# Nanobody variants against the DNA repair protein RadC

Target, RadC from Alphaproteobacteria: MLAYVRGALAHEPREQFRVLYLDKRNILMREEHRADGTVDHAPVYVREVVRRALELSASAMILVHNHPSGDPTPSRADIEMTRRVIEAARVFDIQVHDHVVVGREGEQSFRALGLI

Starting nanobody (numbered sequentially, not by an antibody scheme): EVQLLESGGGLVQPGGSLRLSCAASGFTSSSYSLSWVRQAPGKGPEWVSGISILLGSLYYADSVKGRFTISRDNSKNTLYLQMNSLRAEDTAVYYCARSKGLIPGPDDEFDYRGQGTLVTVSS

Structure prediction before any mutation:
Amino acid sequence: MLAYVRGALAHEPREQFRVLYLDKRNILMREEHRADGTVDHAPVYVREVVRRALELSASAMILVHNHPSGDPTPSRADIEMTRRVIEAARVFDIQVHDHVVVGREGEQSFRALGLI
Amino acid sequence: EVQLLESGGGLVQPGGSLRLSCAASGFTSSSYSLSWVRQAPGKGPEWVSGISILLGSLYYADSVKGRFTISRDNSKNTLYLQMNSLRAEDTAVYYCARSKGLIPGPDDEFDYRGQGTLVTVSS
């Protein structure tokens, strides 16, 4: 699973943001693209991320995106966007398990970094 | 053929430590979420700890948090559970299990489980 996501995103020239929606047993229900970036980044619409979780009856999600720079270190903007998704999802009892940043130099987990 | 073989159980006094091992064969352990599940005499199974396929993130049941540590050695295809500060209520058969889900937890569904190793915590 992770190797596939890394292969799909690590070499992308633009930031891409994906959401893995999970059922209550944490089995993958759907992987969806939410935004493509430009020079700066593409906006992530928190309401659309949560709306889709509700439509799928997902119990949880994992956020994934890449850094075209190759450096998987989460940015300040990544951290703030993730916080907003967590807060919005919490109202509906939907868990955000992790946010994984992928780059050519490796991967970083928000959970492993203590940011979730 | 997928196999999981637990070892390292035994008799230990309260406050003691044990390290359990789970040797995996027939699959690469880092390609799956793996869990430790325990079953005390006369009780149903209880999820204890897991390591996710997603960058090897670690998860613990509240009852063992701070006392147990899960880890994996990819070169040996082996999962470990370091159990410290053992209590009588930790007495159980401990099983290693392979998850069908991406994130381990108490609601997880397993496709393979080992035979188990008995841990007895007694004075």
């Amino acid at each position: 699973m992770l190797a596939y996501v890394r292969g799909a995103l690590a070499h992308e020239p633009r930031e891409q943001f994906r959401v893995l929606y999970l059922d209550k047993r944490n089995i993958l229900m759907r992987e969806e693209h939410r935004a493509d970036g430009t020079v700066d980044h593409a906006p992530v619409y928190v309401r659309e991320v949560v709306r889709r979780a509700l439509e799928l009856s997902a119990s949880a999600m994992i956020l994934v995106h890449n850094h075209p720079s190759g450096d998987p270190t989460p940015s300040r903007a990544d951290i703030e966007m993730t916080r907003r998704v967590i807060e919005a999802a919490r109202v509906f009892d939907i868990q955000v398990h992790d946010h994984v940043v992928v780059g050519r130099e490796g991967e970083q987990s928000f959970r492993a970094l203590g940011l979730i | 053929e997928v196999q999981l073989l637990e070892s390292g159980g035994g008799l230990v006094q309260p406050g003691g430590s044990l390290r359990l091992s789970c040797a995996a064969s027939g699959f690469t352990s880092s390609s799956y979420s793996l869990s430790w599940v325990r079953q005390a005499p006369g009780k149903g199974p209880e999820w204890v700890s897991g390591i996710s396929i997603l960058l090897g993130s670690l998860y613990y049941a509240d009852s063992v948090k701070g006392r147990f540590t899960i880890s994996r050695d990819n070169s040996k295809n082996t999962l470990y559970l370091q159990m410290n500060s053992l209590r009588a209520e930790d007495t159980a058969v401990y099983y290693c299990a392979r998850s069908k889900g991406l994130i381990p937890g108490p609601d997880d569904e397993f496709d393979y489980r080992g035979q188990g190793t008995l841990v007895t915590v007694s004075s």

All structures and binding outcomes described here were computed rather than measured.

## CDR2 and CDR3 contacts near target H97 and R111

The first mutant, Y59Q, replaced a CDR2 tyrosine that hydrogen-bonded to target R111 and packed against it. With Y59Q, the nanobody was predicted to grip the target less well than the starting design. The mutant could not be placed on the target with confidence. Glutamine can still form hydrogen bonds, so the missing ring may have been the important loss.

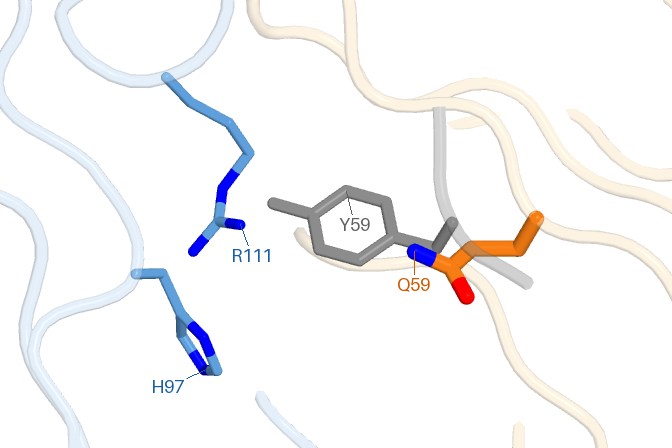
Y59Q near target H97 and R111, with the old side chain in gray, the new one in orange and target residues in blue. Dashes in these pictures mark polar contacts in a single prediction; the description keeps to bonds found in a majority of the models.

Y59L exchanged the same partner of target R111 for an aliphatic residue. Given this mutation, the expected binding was greatly diminished. No reliable pose emerged, but hydrophobicity alone was apparently no substitute for tyrosine, which offers arginine both a flat ring and a polar group. Y59 was retained.

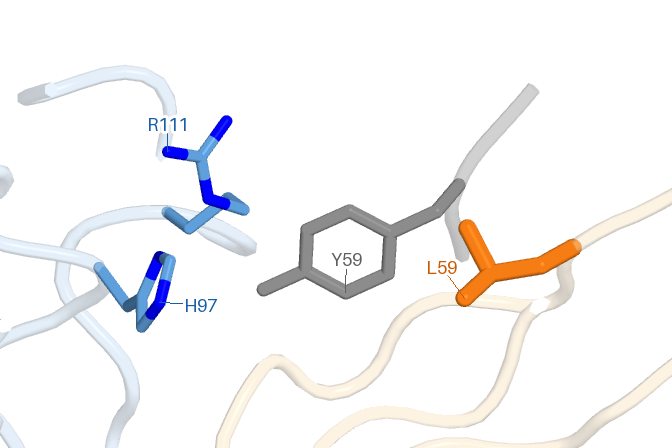
Y59L, shown with target H97 and R111.

I103T altered a CDR3 isoleucine that lay against target N26, I62 and H97 and made a backbone hydrogen bond to N26. Relative to the starting design, still the best so far, predicted binding was much weaker. The mutant's placement was uncertain. Threonine is branched like isoleucine but smaller and polar, and probably suited this partly hydrophobic surface poorly.

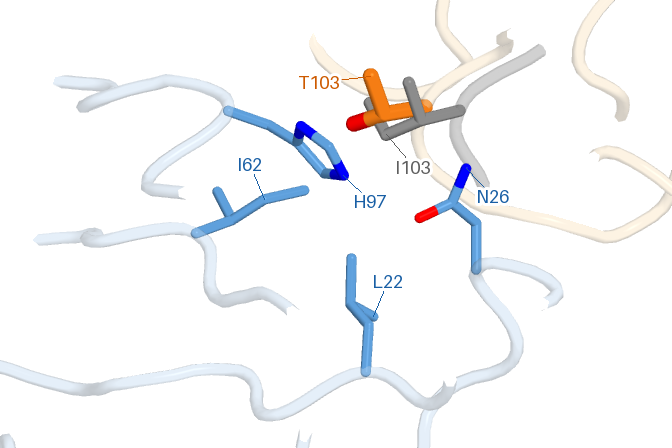
I103T beside target L22, N26, I62 and H97.

The next mutant combined L54Y and Y59R in CDR2, where L54 touched target I62, D98 and V100 and Y59 engaged target R111. After these mutations, the nanobody was predicted to bind far more loosely, and neither was kept. No dependable complex was obtained. Crowding by the tyrosine and repulsion between the new arginine and target R111 were both plausible, but could not be separated.

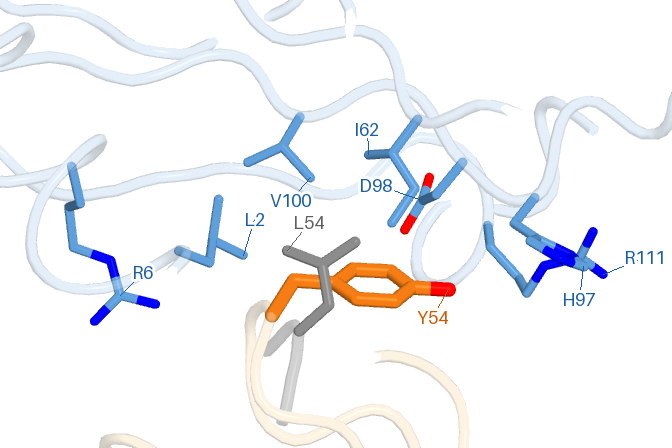
L54Y, shown with target L2, R6, I62, H97, D98, V100 and R111.

## CDR3 at target I27

K100W placed a bulky indole in CDR3, where lysine had rested on target I27. This mutation impaired the modelled binding. Its contacts could not be assigned, although one possibility was that the flexible hydrocarbon stem of lysine fitted along I27 where a rigid ring could not.

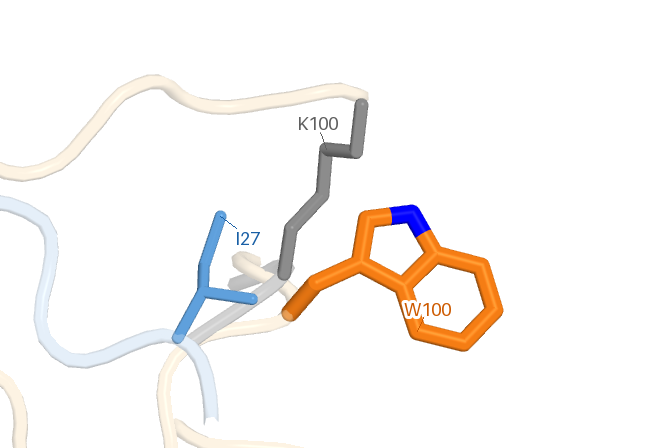
K100W next to target I27.

K100Y replaced the same lysine, at its contact with target I27, with a smaller aromatic residue. The prediction marked it as a loss for binding, again without a trustworthy pose. The two results suggested that this position accommodated rings poorly or benefited from a positive charge, and K100 stayed.

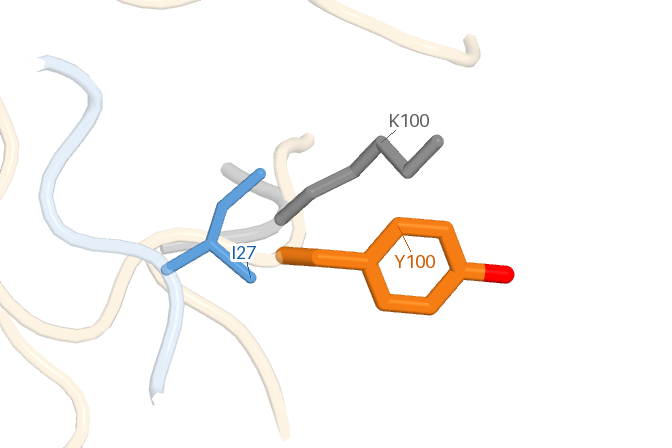
K100Y next to target I27.

## CDR2 at the target's N terminus

I53F enlarged a CDR2 residue that touched target M1. With I53F, the nanobody was predicted to grip the target better, and this mutant became the best design so far. F53 itself made no persistent contact, but the pose shifted. Binder L55 gained packing against target I62 and D98 and left L2, while binder L54 lost target I62 and V100. The benefit may have come from this reseating of the loop, although the contacts alone did not explain it.

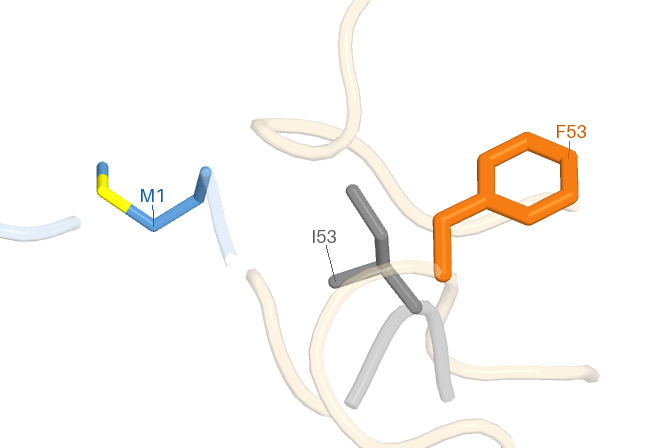
I53F beside target M1.

## CDR3 and CDR1 around the target's R25–L28 loop

On the I53F background, I103H replaced an isoleucine that now packed against target N26 and H97. Given I103H, the expected binding was sharply diminished, and the mutation was dropped. No pose could be assigned with confidence. As with threonine, a polar side chain of different shape seemed a poor replacement for isoleucine.

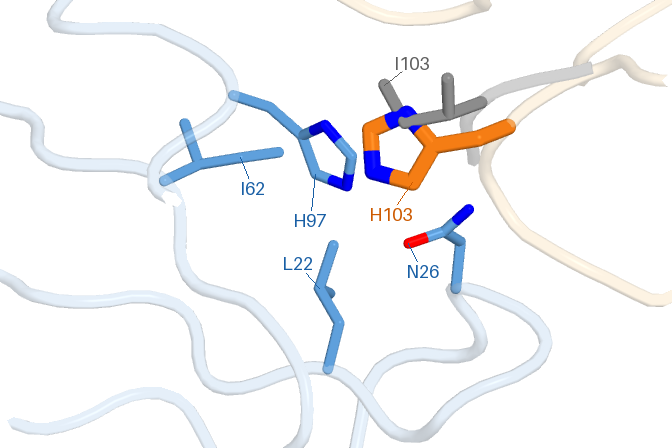
I103H laid onto the earlier design's pose, with target L22, N26, I62 and H97.

I103L and E109P were introduced together in CDR3. I103 touched target N26 and H97, and E109 both packed against target R25 and formed a salt bridge with it. Compared with the best design so far, predicted binding was weaker, and the pair was set aside. L103 kept the same neighbors and P109 still touched target R25, but the salt bridge was gone. That loss was a likely contributor, though leucine's different branching or proline's constrained backbone could also have mattered.

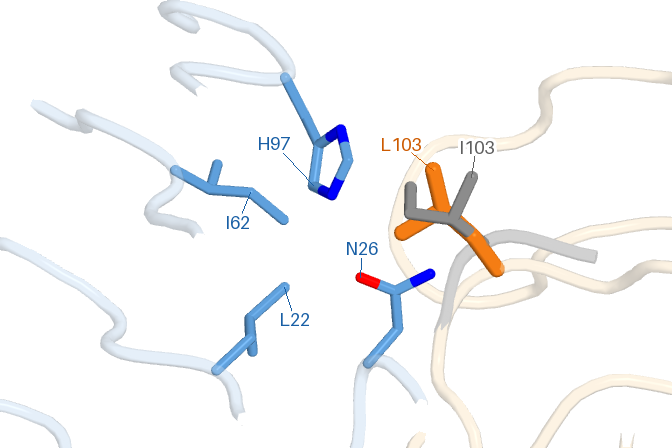
I103L among target L22, N26, I62 and H97.

S31D in CDR1 was paired with L102G in CDR3. S31 had no stable target contact, whereas L102 shared a backbone-to-backbone hydrogen bond with target N26. After both mutations, the nanobody was expected to bind much more loosely, so neither was carried forward. The binding geometry was unresolved. Glycine can make the same backbone bond but may have left the loop too flexible to hold it, and a cost from the aspartate could not be excluded.

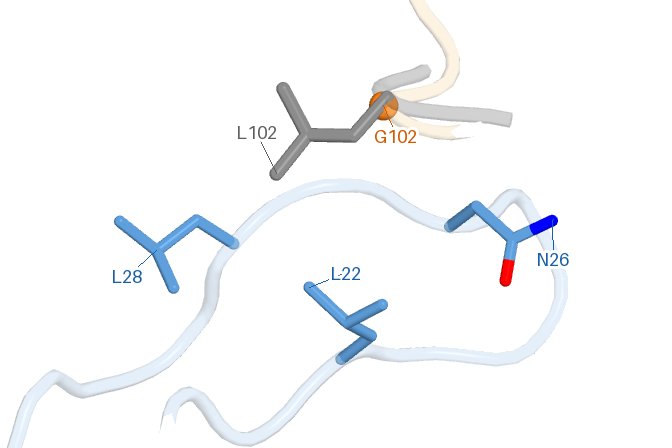
L102G, shown with target L22, N26 and L28.

S31F and G101S changed two small residues: S31, which lacked a steady partner, and G101, which only grazed target R25, N26 and I27. The pair improved the modelled binding and joined I53F in the best design so far. F31 packed against target Y4 and L28, and S101 hydrogen-bonded to the backbone of target R25. Binder L102 also gained packing against target L22, while L54 lost its packing with target M1 and E109 with target R25. New hydrophobic burial and a polar anchor for CDR3 could each have helped, but neither mutation was tested alone.

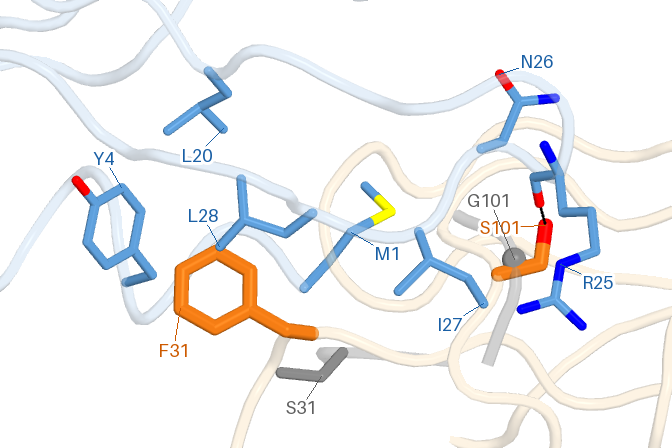
S31F and G101S with target residues including Y4, R25, N26, I27 and L28.

## CDR1 and CDR2 along target M1–Y4

S30D and F53W altered residues at the margin of the interface, where S30 brushed target Y4 and F53 brushed target M1 and L2. The prediction marked this pair as a gain for binding, and both mutations were carried forward. D30 packed against target A3 and Y4 and hydrogen-bonded to their backbone, whereas W53 hardly reached target M1. Aspartate is well suited to accepting hydrogen bonds from exposed amides at the start of a helix. This offered a likely explanation, although the tryptophan's share remained unknown.

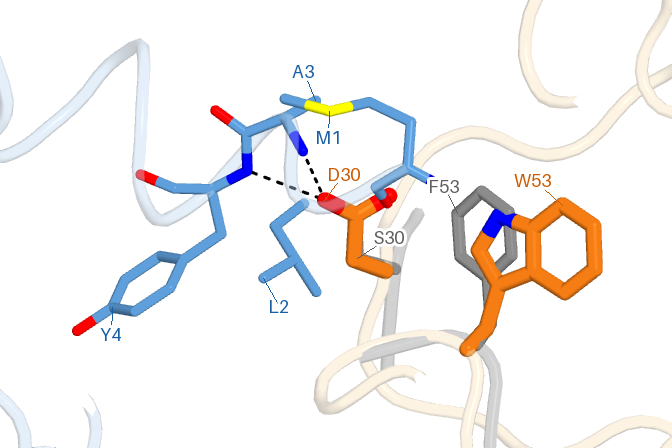
S30D and F53W beside target M1, L2, A3 and Y4.

D30F and F31V replaced the aspartate bonded to the backbone of target A3 and Y4 and the phenylalanine lying against target Y4 and L28. With these mutations, the nanobody was predicted to grip the target far less well, and D30 and F31 were retained. F30 touched target Y4 without the hydrogen bonds, V31 reached only target L28, and binder L54 lost its contact with target Y4. Moving the ring along by one position apparently could not make up for the lost polar anchor and reduced packing.

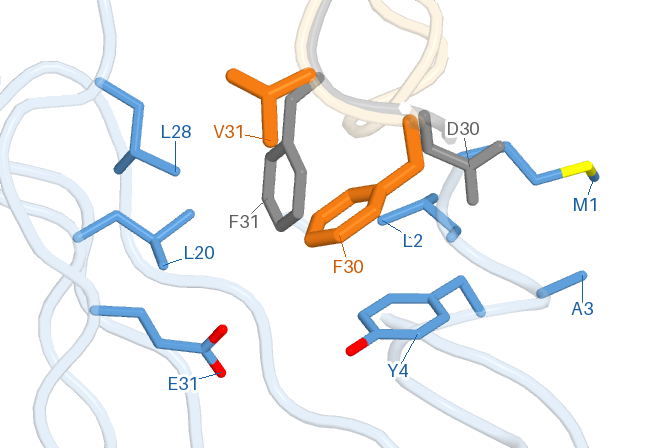
D30F and F31V with target residues including A3, Y4, L20 and L28.

## CDR2 at target I62 and D98

L55D introduced a carboxylate where leucine had packed against target I62. Given L55D, the expected binding was diminished, and the leucine was kept. D55 lay against target D98, bringing like charges together. Binder L54 lost target Y4, while framework residue R72 gained a contact with target M1. Trading a hydrophobic contact for electrostatic repulsion probably accounted for the decline.

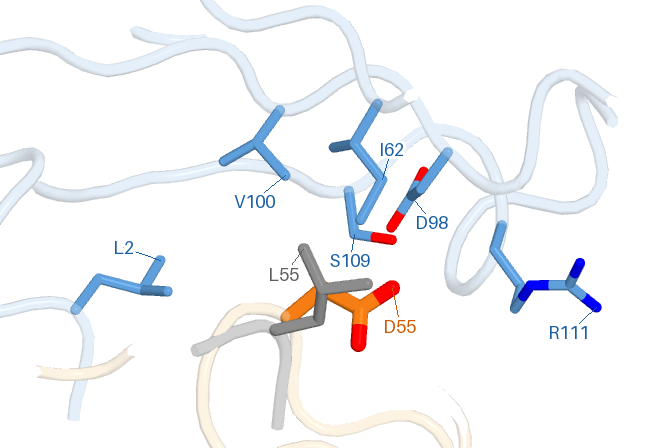
L55D with target residues including I62, D98 and V100.

## CDR3 and CDR1 near target N26 and L28

S101D and I103H changed the serine bonded to the backbone of target R25 and the isoleucine touching target N26 and H97. Against the best design so far, predicted binding was much weaker, and the mutant was discarded. It gave no reliable pose. I103H had been very costly alone and may have sufficed here, leaving the effect of S101D undetermined.

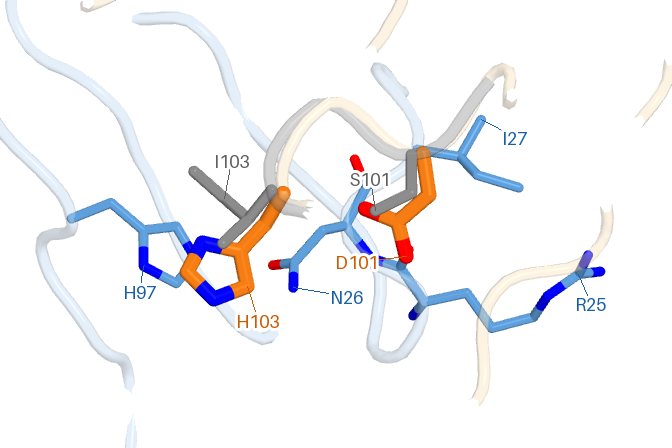
S101D and I103H laid onto the earlier design's pose, with target R25, N26, I27 and H97.

F31D was combined with I103L, replacing the ring on target Y4 and L28 and the isoleucine on target N26 and H97. After these mutations, the nanobody was predicted to bind far more loosely, and neither was adopted. D31 made no lasting contact, whereas L103 kept the isoleucine's partners. This pointed to the lost aromatic packing, although I103L was never tested alone and may have added to the cost.

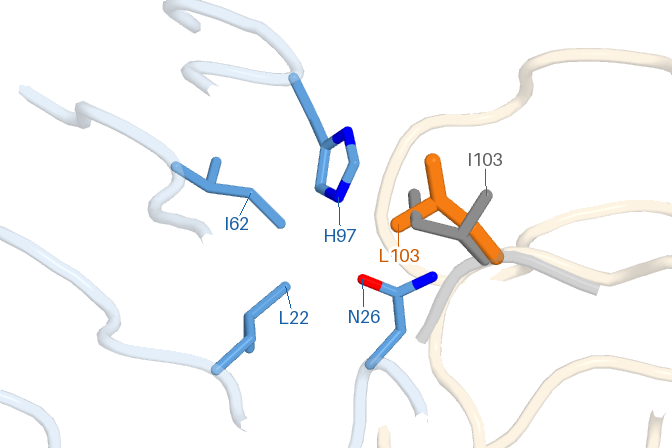
I103L, shown with target L22, N26, I62 and H97.

## CDR2 against the target's strands

L54R and L55W replaced adjacent leucines, the first touching target L2 and Y4 and the second target I62. The pair severely impaired the modelled binding and was not kept. In a shifted pose, W55 packed against target L20, V64 and V100, and R54 made a backbone hydrogen bond to target R6 but sat close to target R18. Binder R72 likewise approached target R6. Binder W53 and Y59 gained packing with target L2 and R111, respectively, but D30 lost its packing with target A3 and its hydrogen bonds to A3 and Y4. Repulsion between arginines and displacement of CDR1 probably outweighed the new packing.

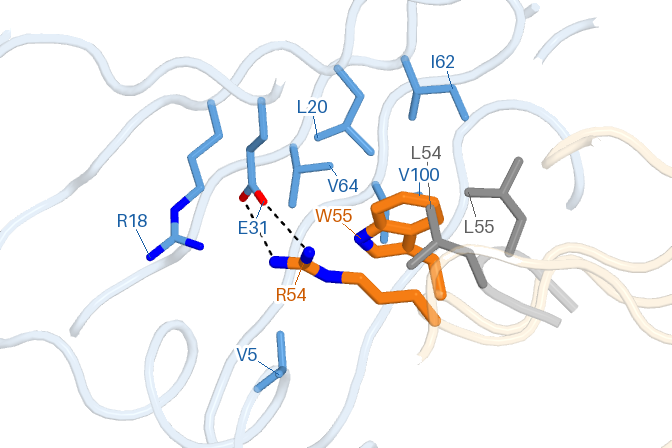
L54R and L55W with target residues including R18, L20, I62, V64 and V100.

## The interface as a whole

The best design overall carried S30D, S31F, I53W (by way of I53F) and G101S. Its predicted binding was far better than that of the starting nanobody, and its interface was modelled with moderate confidence.

Final nanobody: EVQLLESGGGLVQPGGSLRLSCAASGFTSDFYSLSWVRQAPGKGPEWVSGISWLLGSLYYADSVKGRFTISRDNSKNTLYLQMNSLRAEDTAVYYCARSKSLIPGPDDEFDYRGQGTLVTVSS

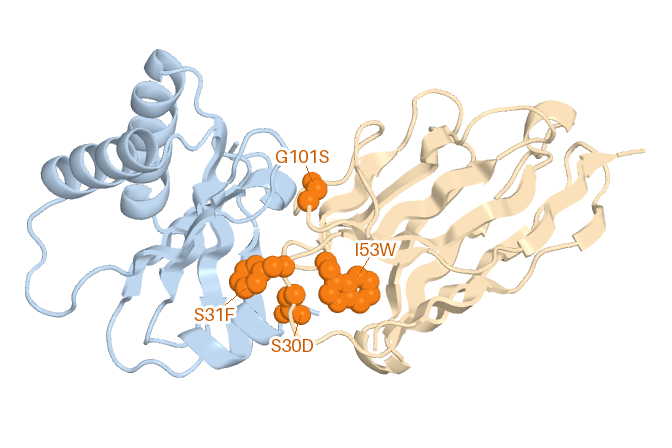
The final complex, with the target in pale blue, the nanobody in pale orange and side chains that differ from the start as orange spheres.

In CDR1, the predictions favored a hydrogen-bond acceptor, D30, at the backbone of target A3 and Y4, beside an aromatic residue, F31, on target Y4 and L28. In CDR2, they favored leucines at 54 and 55 against target L2, Y4 and I62, and an aromatic residue at 53 despite its scant direct contact. Tyrosine was preferred at 59 in the starting pose, although it was not among the final contacts.

In CDR3, the favored arrangement followed the target's R25–I27 segment. K100 lay on target I27, the small polar S101 bonded to the R25 backbone, and acidic E109 paired with the R25 charge. Aliphatic L102 covered target L22 while bonding to the N26 backbone, and I103 rested on target N26 and H97. The preferences at binder positions 30, 31, 54, 101, 102 and 109 came only from paired mutations and were therefore less certain.

The predictions argued against aromatic residues at binder position 100, polar residues at 103 and an acidic residue at 55, next to target D98. More tentatively, they disfavored removing the carboxylate at 30 or the ring at 31, and placing glycine at 102, proline at 109 or arginine at 54.